# Substitutions in an antibody Fv against a thioredoxin-like protein

The surface this antibody Fv covers is mostly loop, bordered by short stretches of helix and strand and centred on a Cys-x-x-Cys motif. It belongs to a thioredoxin-like protein from Hyloidea, and the sequence here may be just one domain of it.

Target: MAIEHIQDKASMERCIQEAGGKLVVISFISPTCRYCRMLMTYLENLNQEMRGVIFRKVDINASPDLMDEYNIHSVPYTYLVKNGQLQNQVKGADEESLINRIMELKD

Starting Fv: VH: EVKLEESGGGLVQPGGSMKLSCAASGFDFDFAPMDWVRQSPEKGLEWVAEIPDKKYGYATNYAESVKGRFTISRDDSRSVVYLQMNNLKPEDTGIYYCTGWDSLYWGQGTTLTVSS VL: DIVLTQSPASLAVSLGQRATISCRASESVIDGDIDVLNWFQQKAGQPPKFLIYAASKLKSGVPARFSGSGSGTDFSLIIHPVEEDDTAVYFCQQSLKVPYTFGGGTKLEIK

The predicted pose of the binder on its target:
Amino acid sequence: MAIEHIQDKASMERCIQEAGGKLVVISFISPTCRYCRMLMTYLENLNQEMRGVIFRKVDINASPDLMDEYNIHSVPYTYLVKNGQLQNQVKGADEESLINRIMELKD
Amino acid sequence: EVKLEESGGGLVQPGGSMKLSCAASGFDFDFAPMDWVRQSPEKGLEWVAEIPDKKYGYATNYAESVKGRFTISRDDSRSVVYLQMNNLKPEDTGIYYCTGWDSLYWGQGTTLTVSS
Amino acid sequence: DIVLTQSPASLAVSLGQRATISCRASESVIDGDIDVLNWFQQKAGQPPKFLIYAASKLKSGVPARFSGSGSGTDFSLIIHPVEEDDTAVYFCQQSLKVPYTFGGGTKLEIK
């Protein structure tokens, strides 16, 4: 049950629209970046534990248009979206900030 | 658009010093790990040094061939990475590239020549 | 240090044919499920340009005639069909751990 890639704008919009009130955690990453790989290992564990939260990733090397669309200028970068609305964002591999924000928003 | 622009290269005698600069724009520099990579005909591409972003305490790492002689640093307020190079040797001759996010982005390079 | 050995050092290929470049790592470059092995193209007078990451994934904008394969320690860059614009030096790189290391390069020429 690995975290699923979002590859284009249509898939991103569909994911957000179909979330059904669940928190959506979207991480913009590059597999070439050591800190991105560290963050993704952490998030894969959360994904297994938190069935009520939707985790997704965007590979910026494959989908640079999504970086532009969402005004992303660094990786890793995580958006927290609920009911179609951006609720919070976390720059960098800041696991503590990310879990705190997820716990605030997931219910 | 990401832009990395190196400067400060030139001709220097063995044992001398030189400081390279890399001006960055088009991204959140504060959250970008930065590196120097050099290239010479004899040794090809060699990673020289890294400086992670603030979250990781700016904990630098160096290639063994430059430890104790080179110092990487950064000024996040100016979006600049530096490479201070001391006790230069002929084998340090090459093109020095500034790179970001583990070689994802590259500058155009600045040339250092260490020769009598 | 992870040593990357490329072969051949130079390669001449006819237009439209297949070029295969090998990269062997002295130890595994896997981090979880990701082979942290990248391929770069460098044309004369330019910095290296990112082509392939994670052994086999194409960076956006790179033509589909470029492909990467392999896992663990043995990797290949394949160019098929070769075009005139492909004249360059090609490097593999591991970015798994410091010191990050590069292969010695392979010069591709079109005969």

Antibody residues always carry HC (heavy chain) or LC (light chain), and residues without a prefix are the target's. Numbering runs sequentially along each chain and follows no antibody scheme.

Every structure and change in binding below comes from prediction, and none has been measured in the lab. Each variant is built on and compared with the reference, the best design so far. Its substitutions carry forward only if it improves on that reference.

## 1. HC D102M/LC I34H

According to the structural model, HC D102M/LC I34H greatly decreases binding. HC D102, in CDR-H3, hydrogen-bonds to the backbone of R34, whereas methionine rests against T32 and Y35 without that bond. In CDR-L1, LC I34 touches P31 and R37, and histidine keeps only P31. Either loss could contribute.

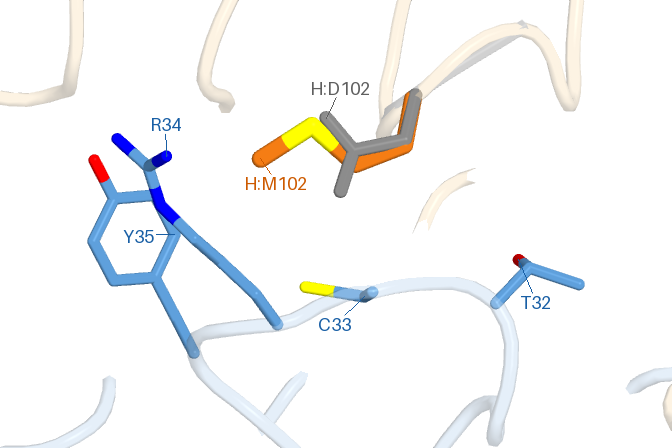
HC D102M beside target T32, C33, R34 and Y35, with the old side chain gray, the new one orange and the target blue. These views use one predicted model apiece and draw its polar contacts as dashes; a bond that most other predictions lack is treated as absent in the text.

## 2. HC F31G/LC Y53K

Upon HC F31G/LC Y53K, the complex is predicted to form far less readily, and no reliable pose emerges. In the reference, HC F31 of CDR-H1 lies against K91. The framework residue LC Y53 covers P31, T32, D59 and N61 and hydrogen-bonds to D59. Removing both rings plausibly weakens separate parts of the interface at once.

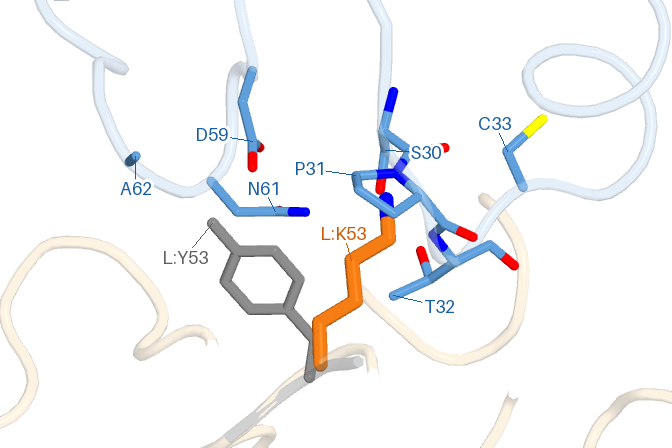
LC Y53K, overlaid on the earlier design's pose, near target P31, T32, D59 and N61.

## 3. HC W101H/LC Y100G

Variant HC W101H/LC Y100G has about the same predicted affinity as the reference, which stays. HC W101, in CDR-H3, packs against C33, S74 and V75 and hydrogen-bonds to the V75 backbone. The smaller histidine only grazes them, while glycine gives up the faint contact of LC Y100 with R34. The heavy chain's contacts rearrange, and new ones, including HC F27 against H73 and a hydrogen bond from HC D53 to Y35, may compensate.

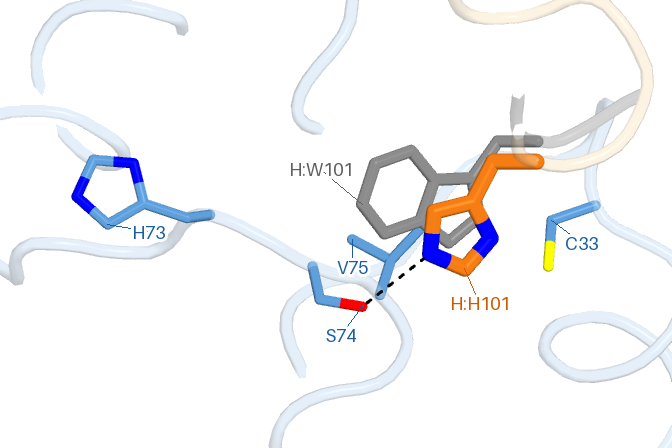
HC W101H with target C33, H73, S74 and V75.

## 4. HC Y56F/D102Y

The model indicates that HC Y56F/D102Y sharply decreases binding. In CDR-H2, HC Y56 rests on Y35, but phenylalanine moves to G92, A93 and D94. HC Y102 packs on T32 and C33 without bonding to the R34 backbone. HC W101 and LC S95 also lose their hydrogen bonds, to V75 and R37 respectively, suggesting that the bulky ring disturbs the central fit.

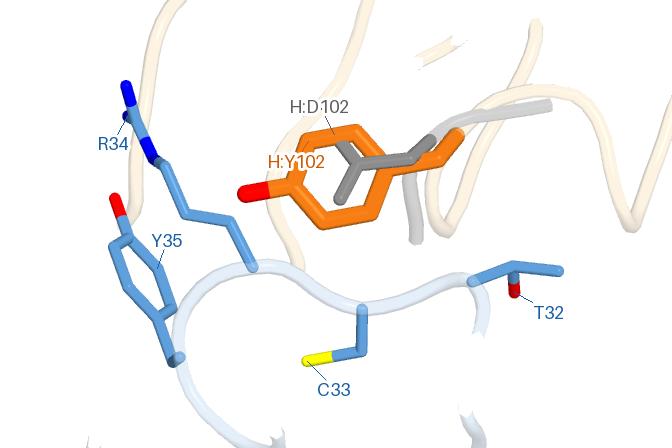
HC D102Y with target T32, C33, R34 and Y35.

## 5. LC I34V/S60Q

With LC I34V/S60Q, the complex is expected to form less readily. Valine, a carbon shorter than LC I34, loses R37 and hardly reaches P31. In CDR-L2, LC Q60 keeps serine's backbone hydrogen bond with N61 and its contact with P64, but loses A62. Thinner packing at both sites is a plausible cause.

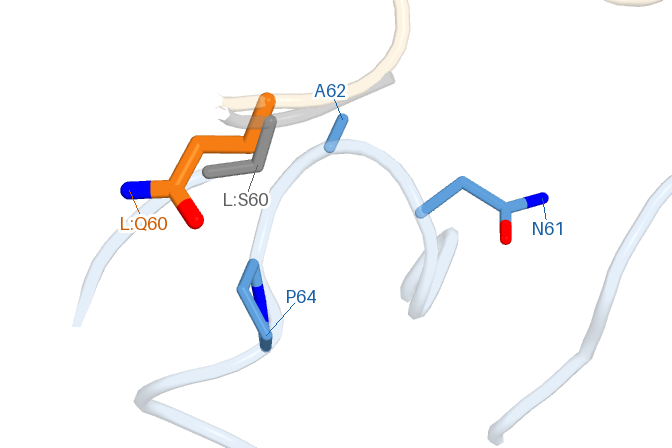
LC S60Q with target N61, A62 and P64.

## 6. HC L104K/LC I34D

For HC L104K/LC I34D, predicted affinity is far lower. HC L104, in CDR-H3, only brushes S30, T32, I60 and N61, and lysine adds a hydrogen bond to N61. However, HC W101 shifts from C33 toward I60 and M67, and both it and HC D102 lose their bonds to the target backbone. LC D34 loses R37 despite its complementary charge. The new bond seems a poor trade for these losses.

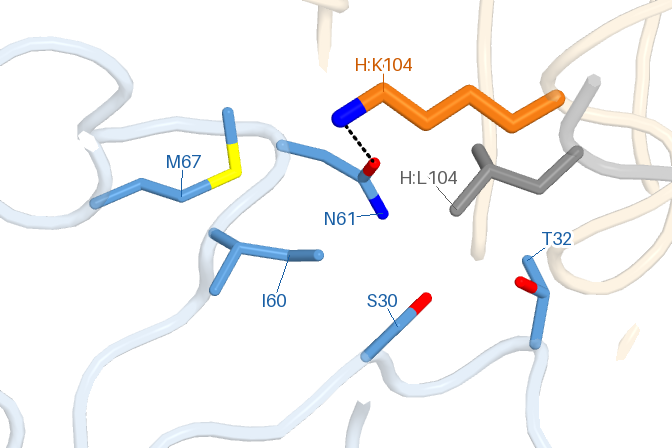
HC L104K with target S30, T32, I60, N61 and M67.

## 7. HC D102Y/LC D31T

In the model, HC D102Y/LC D31T strongly decreases binding and leaves no dependable pose. The reference uses HC D102 to bond to the R34 backbone and LC D31, in CDR-L1, to form a salt bridge with R37. Removing both carboxylates probably leaves this arginine-rich helix short of partners.

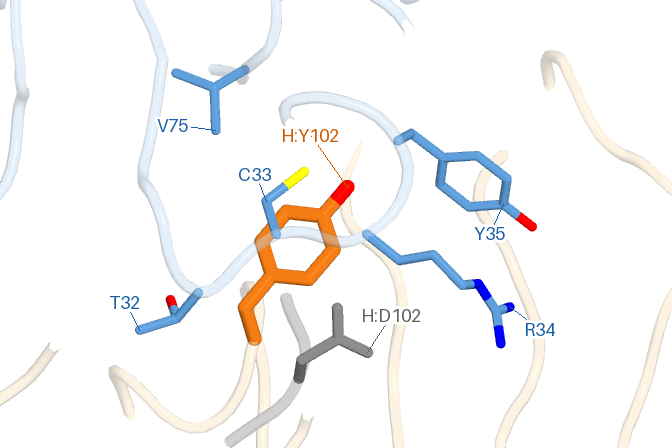
HC D102Y with target T32, C33, R34, Y35 and V75.

## 8. HC M34L/Y56Q

Upon HC M34L/Y56Q, the complex is predicted to form more readily, so this variant becomes the reference. HC Q56 packs on Y35 as the tyrosine did, so that contact needs no ring. Neither HC M34 nor HC L34, in CDR-H1, steadily touches the target. New hydrogen bonds link HC D28 to S74 and LC S95 to the T32 backbone. The gain may be indirect and cannot be assigned to either substitution.

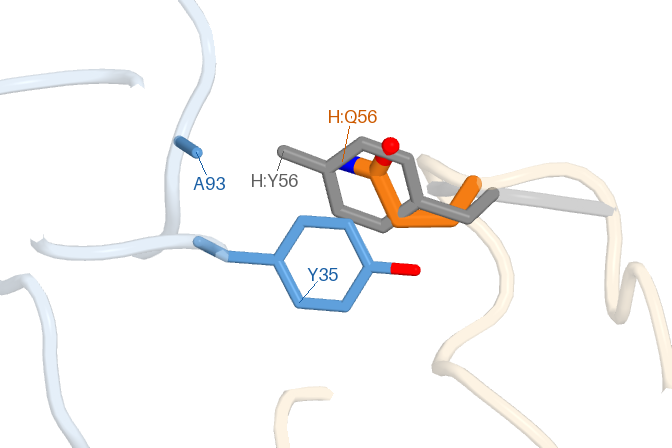
HC Y56Q with target Y35 and A93.

## 9. HC L104T/LC Y53N

Variant HC L104T/LC Y53N has lower predicted affinity than the new reference. LC N53 hydrogen-bonds to T32 and N61, but gives up tyrosine's broad packing and its bond to D59. HC T104 makes no lasting contact, and HC W101 leaves C33 and V75 for I60 and M67. The added polar contacts apparently do not cover the lost packing.

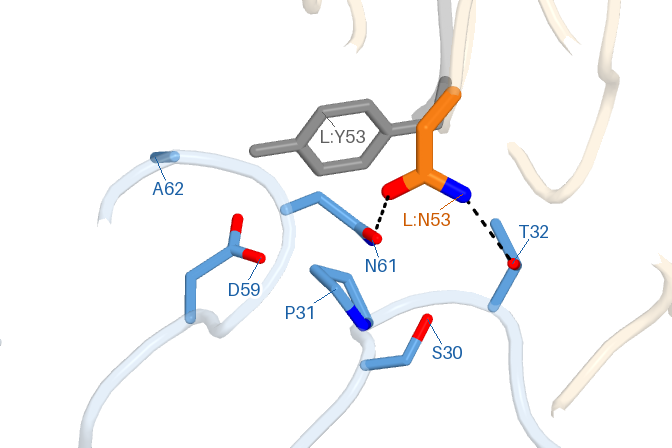
LC Y53N with target P31, T32, D59 and N61.

## 10. LC Y53R/Y100T

According to the model, LC Y53R/Y100T greatly decreases binding. LC R53 packs on P31, T32 and N61 and hydrogen-bonds to S30, T32 and N61, but leaves D59, which pairs with LC K57 instead. LC T100 drops the faint R34 contact. LC F50 loses T32, and HC W101 loses C33 and its V75 bond, suggesting that arginine's bonds come at a cost to the surrounding fit.

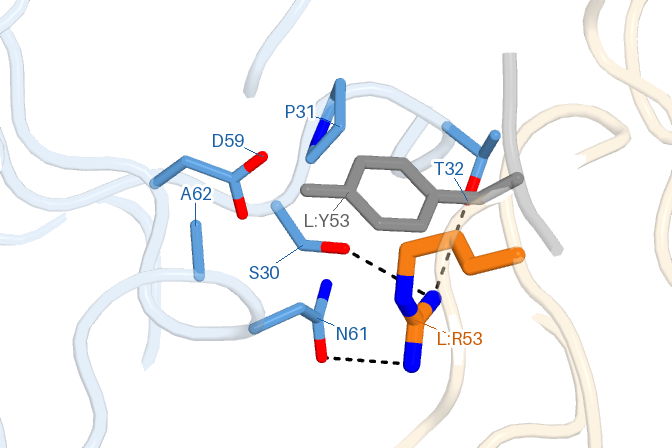
LC Y53R with target S30, P31, T32, D59 and N61.

## 11. HC E50I/LC S95D

With HC E50I/LC S95D, the modelled complex forms far less readily and its pose is uncertain. HC E50, in CDR-H2, makes a salt bridge with R34 that isoleucine cannot. LC S95, in CDR-L3, bonds to the T32 backbone and, through its own backbone, to R37. An unpaired arginine or a poorly accommodated aspartate could be responsible.

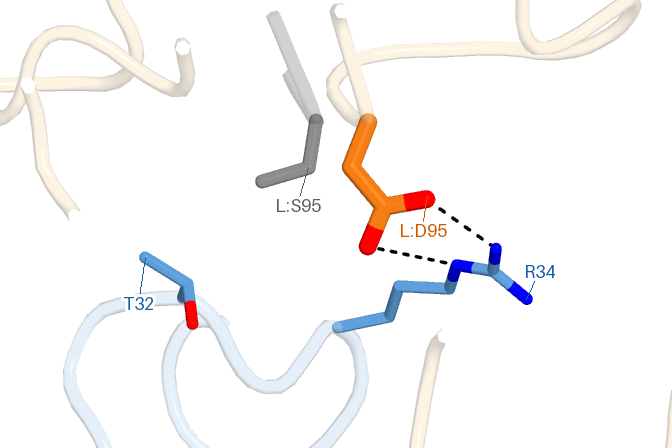
LC S95D with target T32 and R34.

## 12. HC L104N/LC K59H

Predicted affinity for HC L104N/LC K59H is lower. In CDR-L2, LC H59 packs on N61, which lysine only skims, while HC N104 lightly touches T32 and N61. HC W101 again moves off C33 toward I60 and M67, and both CDR-H3 bonds to the target backbone disappear. HC L104 may matter mainly by positioning its loop.

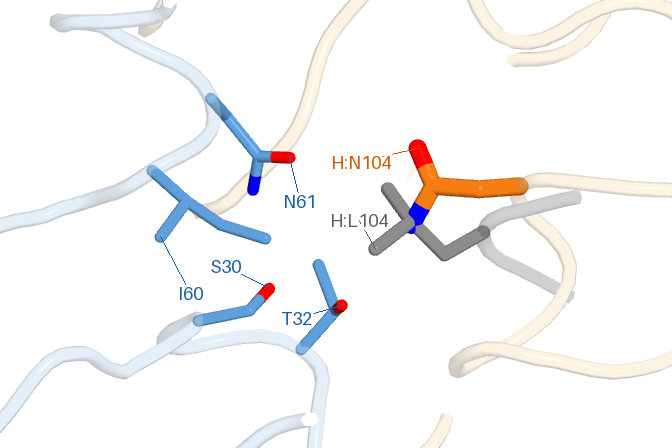
HC L104N with target S30, T32, I60 and N61.

## 13. HC P52Y/LC S95Q

The model finds that HC P52Y/LC S95Q leaves binding essentially unaffected, so the reference stays. In CDR-H2, HC Y52 keeps proline's contact with Y35 and adds R34, which also gains a salt bridge with HC D35. LC Q95 retains the backbone bond to R37 but not the bond to T32, and HC W101 loses C33 and its V75 bond. Gains around R34 may offset these losses.

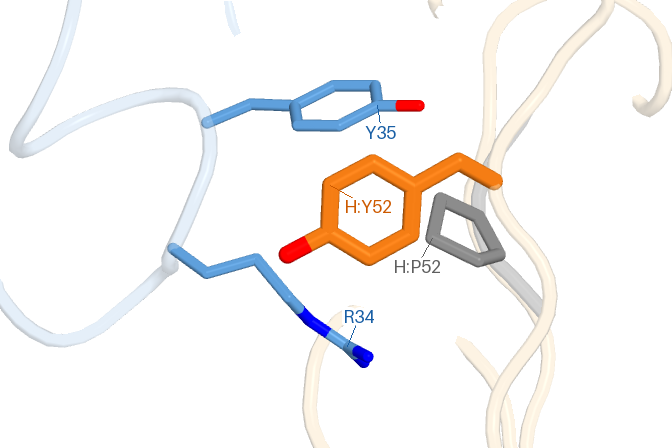
HC P52Y with target R34 and Y35.

## 14. HC F31V/W101S

Upon HC F31V/W101S, the complex is expected to form less readily. HC V31 still touches K91, but HC S101 has no stable contact where tryptophan covers C33, S74 and V75. LC F50 and LC Y53 also lose T32. Since the earlier histidine variant holds level, serine may simply be too small, though the accompanying substitutions differ.

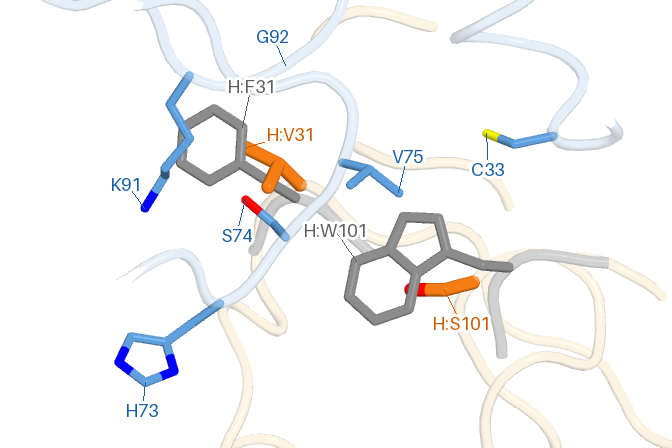
HC F31V/W101S with target C33, S74, V75 and K91.

## 15. LC D31L/Y53I

Variant LC D31L/Y53I has much lower predicted affinity. LC L31 still packs on R37 but cannot form the salt bridge. LC I53 keeps P31, T32 and N61 while losing D59. The bonds from LC S60 to N61 and from LC S95 to T32 also go. Hydrophobic contact alone seems insufficient on this polar surface.

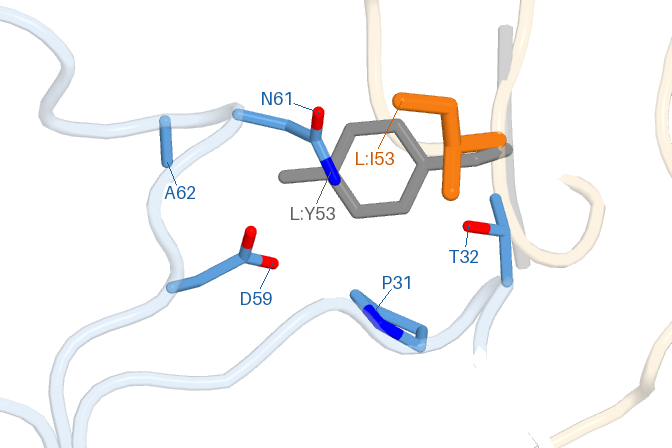
LC Y53I with target P31, T32, D59 and N61.

## 16. HC D28P/D102L

In the structural model, HC D28P/D102L sharply decreases binding, with no trustworthy pose. HC D28, in CDR-H1, makes a backbone hydrogen bond with H73, a hydrogen bond to S74 and a salt bridge with K91. Proline has neither the carboxylate nor a backbone NH. Leucine likewise cannot replace the bond from HC D102 to R34, so both polar anchors are presumably lost.

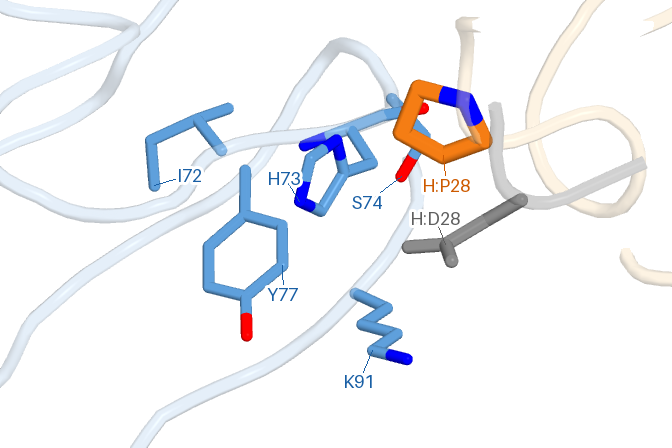
HC D28P, overlaid on the earlier design's pose, near target H73, S74 and K91.

## 17. HC K55L/LC L96Q

With HC K55L/LC L96Q, the complex is predicted to form more readily, and this variant becomes the reference. In CDR-H2, leucine trades the salt bridge between HC K55 and D94 for packing across G92, A93 and D94. In CDR-L3, LC Q96 only grazes R37, losing leucine's backbone bond to it. LC I34 regains packing on R37, and LC S95 loses its T32 bond. Covering the small glycine and alanine may outweigh a salt bridge, although neither substitution is tested alone.

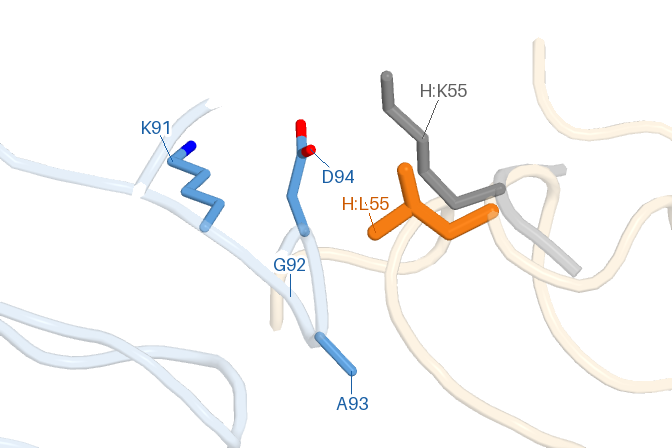
HC K55L with target K91, G92, A93 and D94.

## 18. HC L104I/LC S95N

For HC L104I/LC S95N, predicted affinity is lower. LC N95 loses the backbone bond to R37 and only brushes it and T32. HC I104 touches the target about as faintly as leucine, yet HC W101 once more leaves C33 for I60 and M67. Contacts from HC P33 to Y35 and HC L55 to A93 also vanish. Even a change in branching may be enough to reposition CDR-H3.

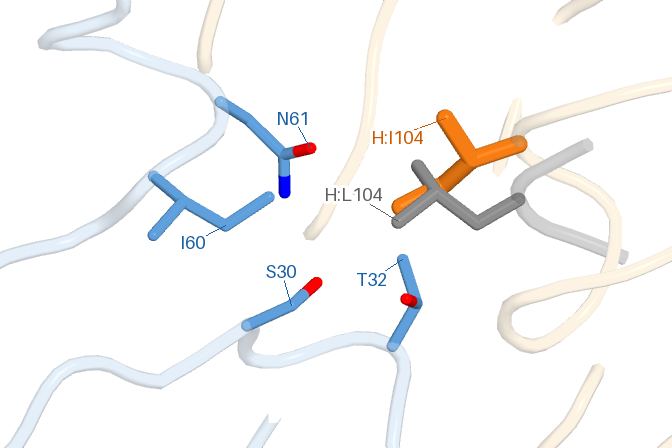
HC L104I with target S30, T32, I60 and N61.

## The resulting design

The best design is variant 17, carrying HC M34L/K55L/Y56Q and LC L96Q. Its modelled interface is confident, and its predicted binding is far better than that of the starting Fv.

Sequence: VH: EVKLEESGGGLVQPGGSMKLSCAASGFDFDFAPLDWVRQSPEKGLEWVAEIPDKLQGYATNYAESVKGRFTISRDDSRSVVYLQMNNLKPEDTGIYYCTGWDSLYWGQGTTLTVSS VL: DIVLTQSPASLAVSLGQRATISCRASESVIDGDIDVLNWFQQKAGQPPKFLIYAASKLKSGVPARFSGSGSGTDFSLIIHPVEEDDTAVYFCQQSQKVPYTFGGGTKLEIK

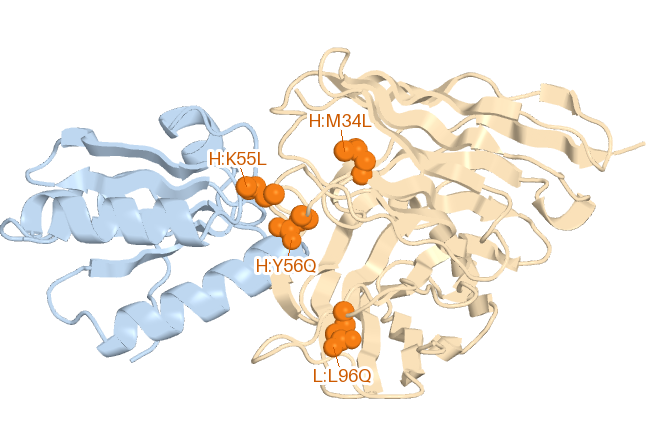
The whole final complex, with the target pale blue, the Fv pale orange and side chains that differ from the start as orange spheres.

## What this target wants from a binder

Because substitutions come in pairs, these preferences are inferences. The predictions favor acidic side chains facing the target's basic ones: HC E50 at R34, LC D31 at R37 and HC D28 at K91. They also favor HC D102 against the R34 backbone. Every variant that swaps one of these for a neutral residue fares far worse.

They favor tyrosine at LC 53, combining broad packing with a bond to D59, and isoleucine at LC 34 beside R37. Tryptophan at HC 101 covers C33, S74 and V75, though histidine appears tolerable. Leucine is preferred at HC 104, where every replacement accompanies a shifted tryptophan. Toward the edges, leucine at HC 55 suits G92 through D94, glutamine at HC 56 suffices for Y35, and serines at LC 60 and LC 95 support backbone bonds.

The predictions argue against hydrophobic replacements for the anchoring carboxylates, and against adding hydrogen bonds at the expense of the surrounding fit.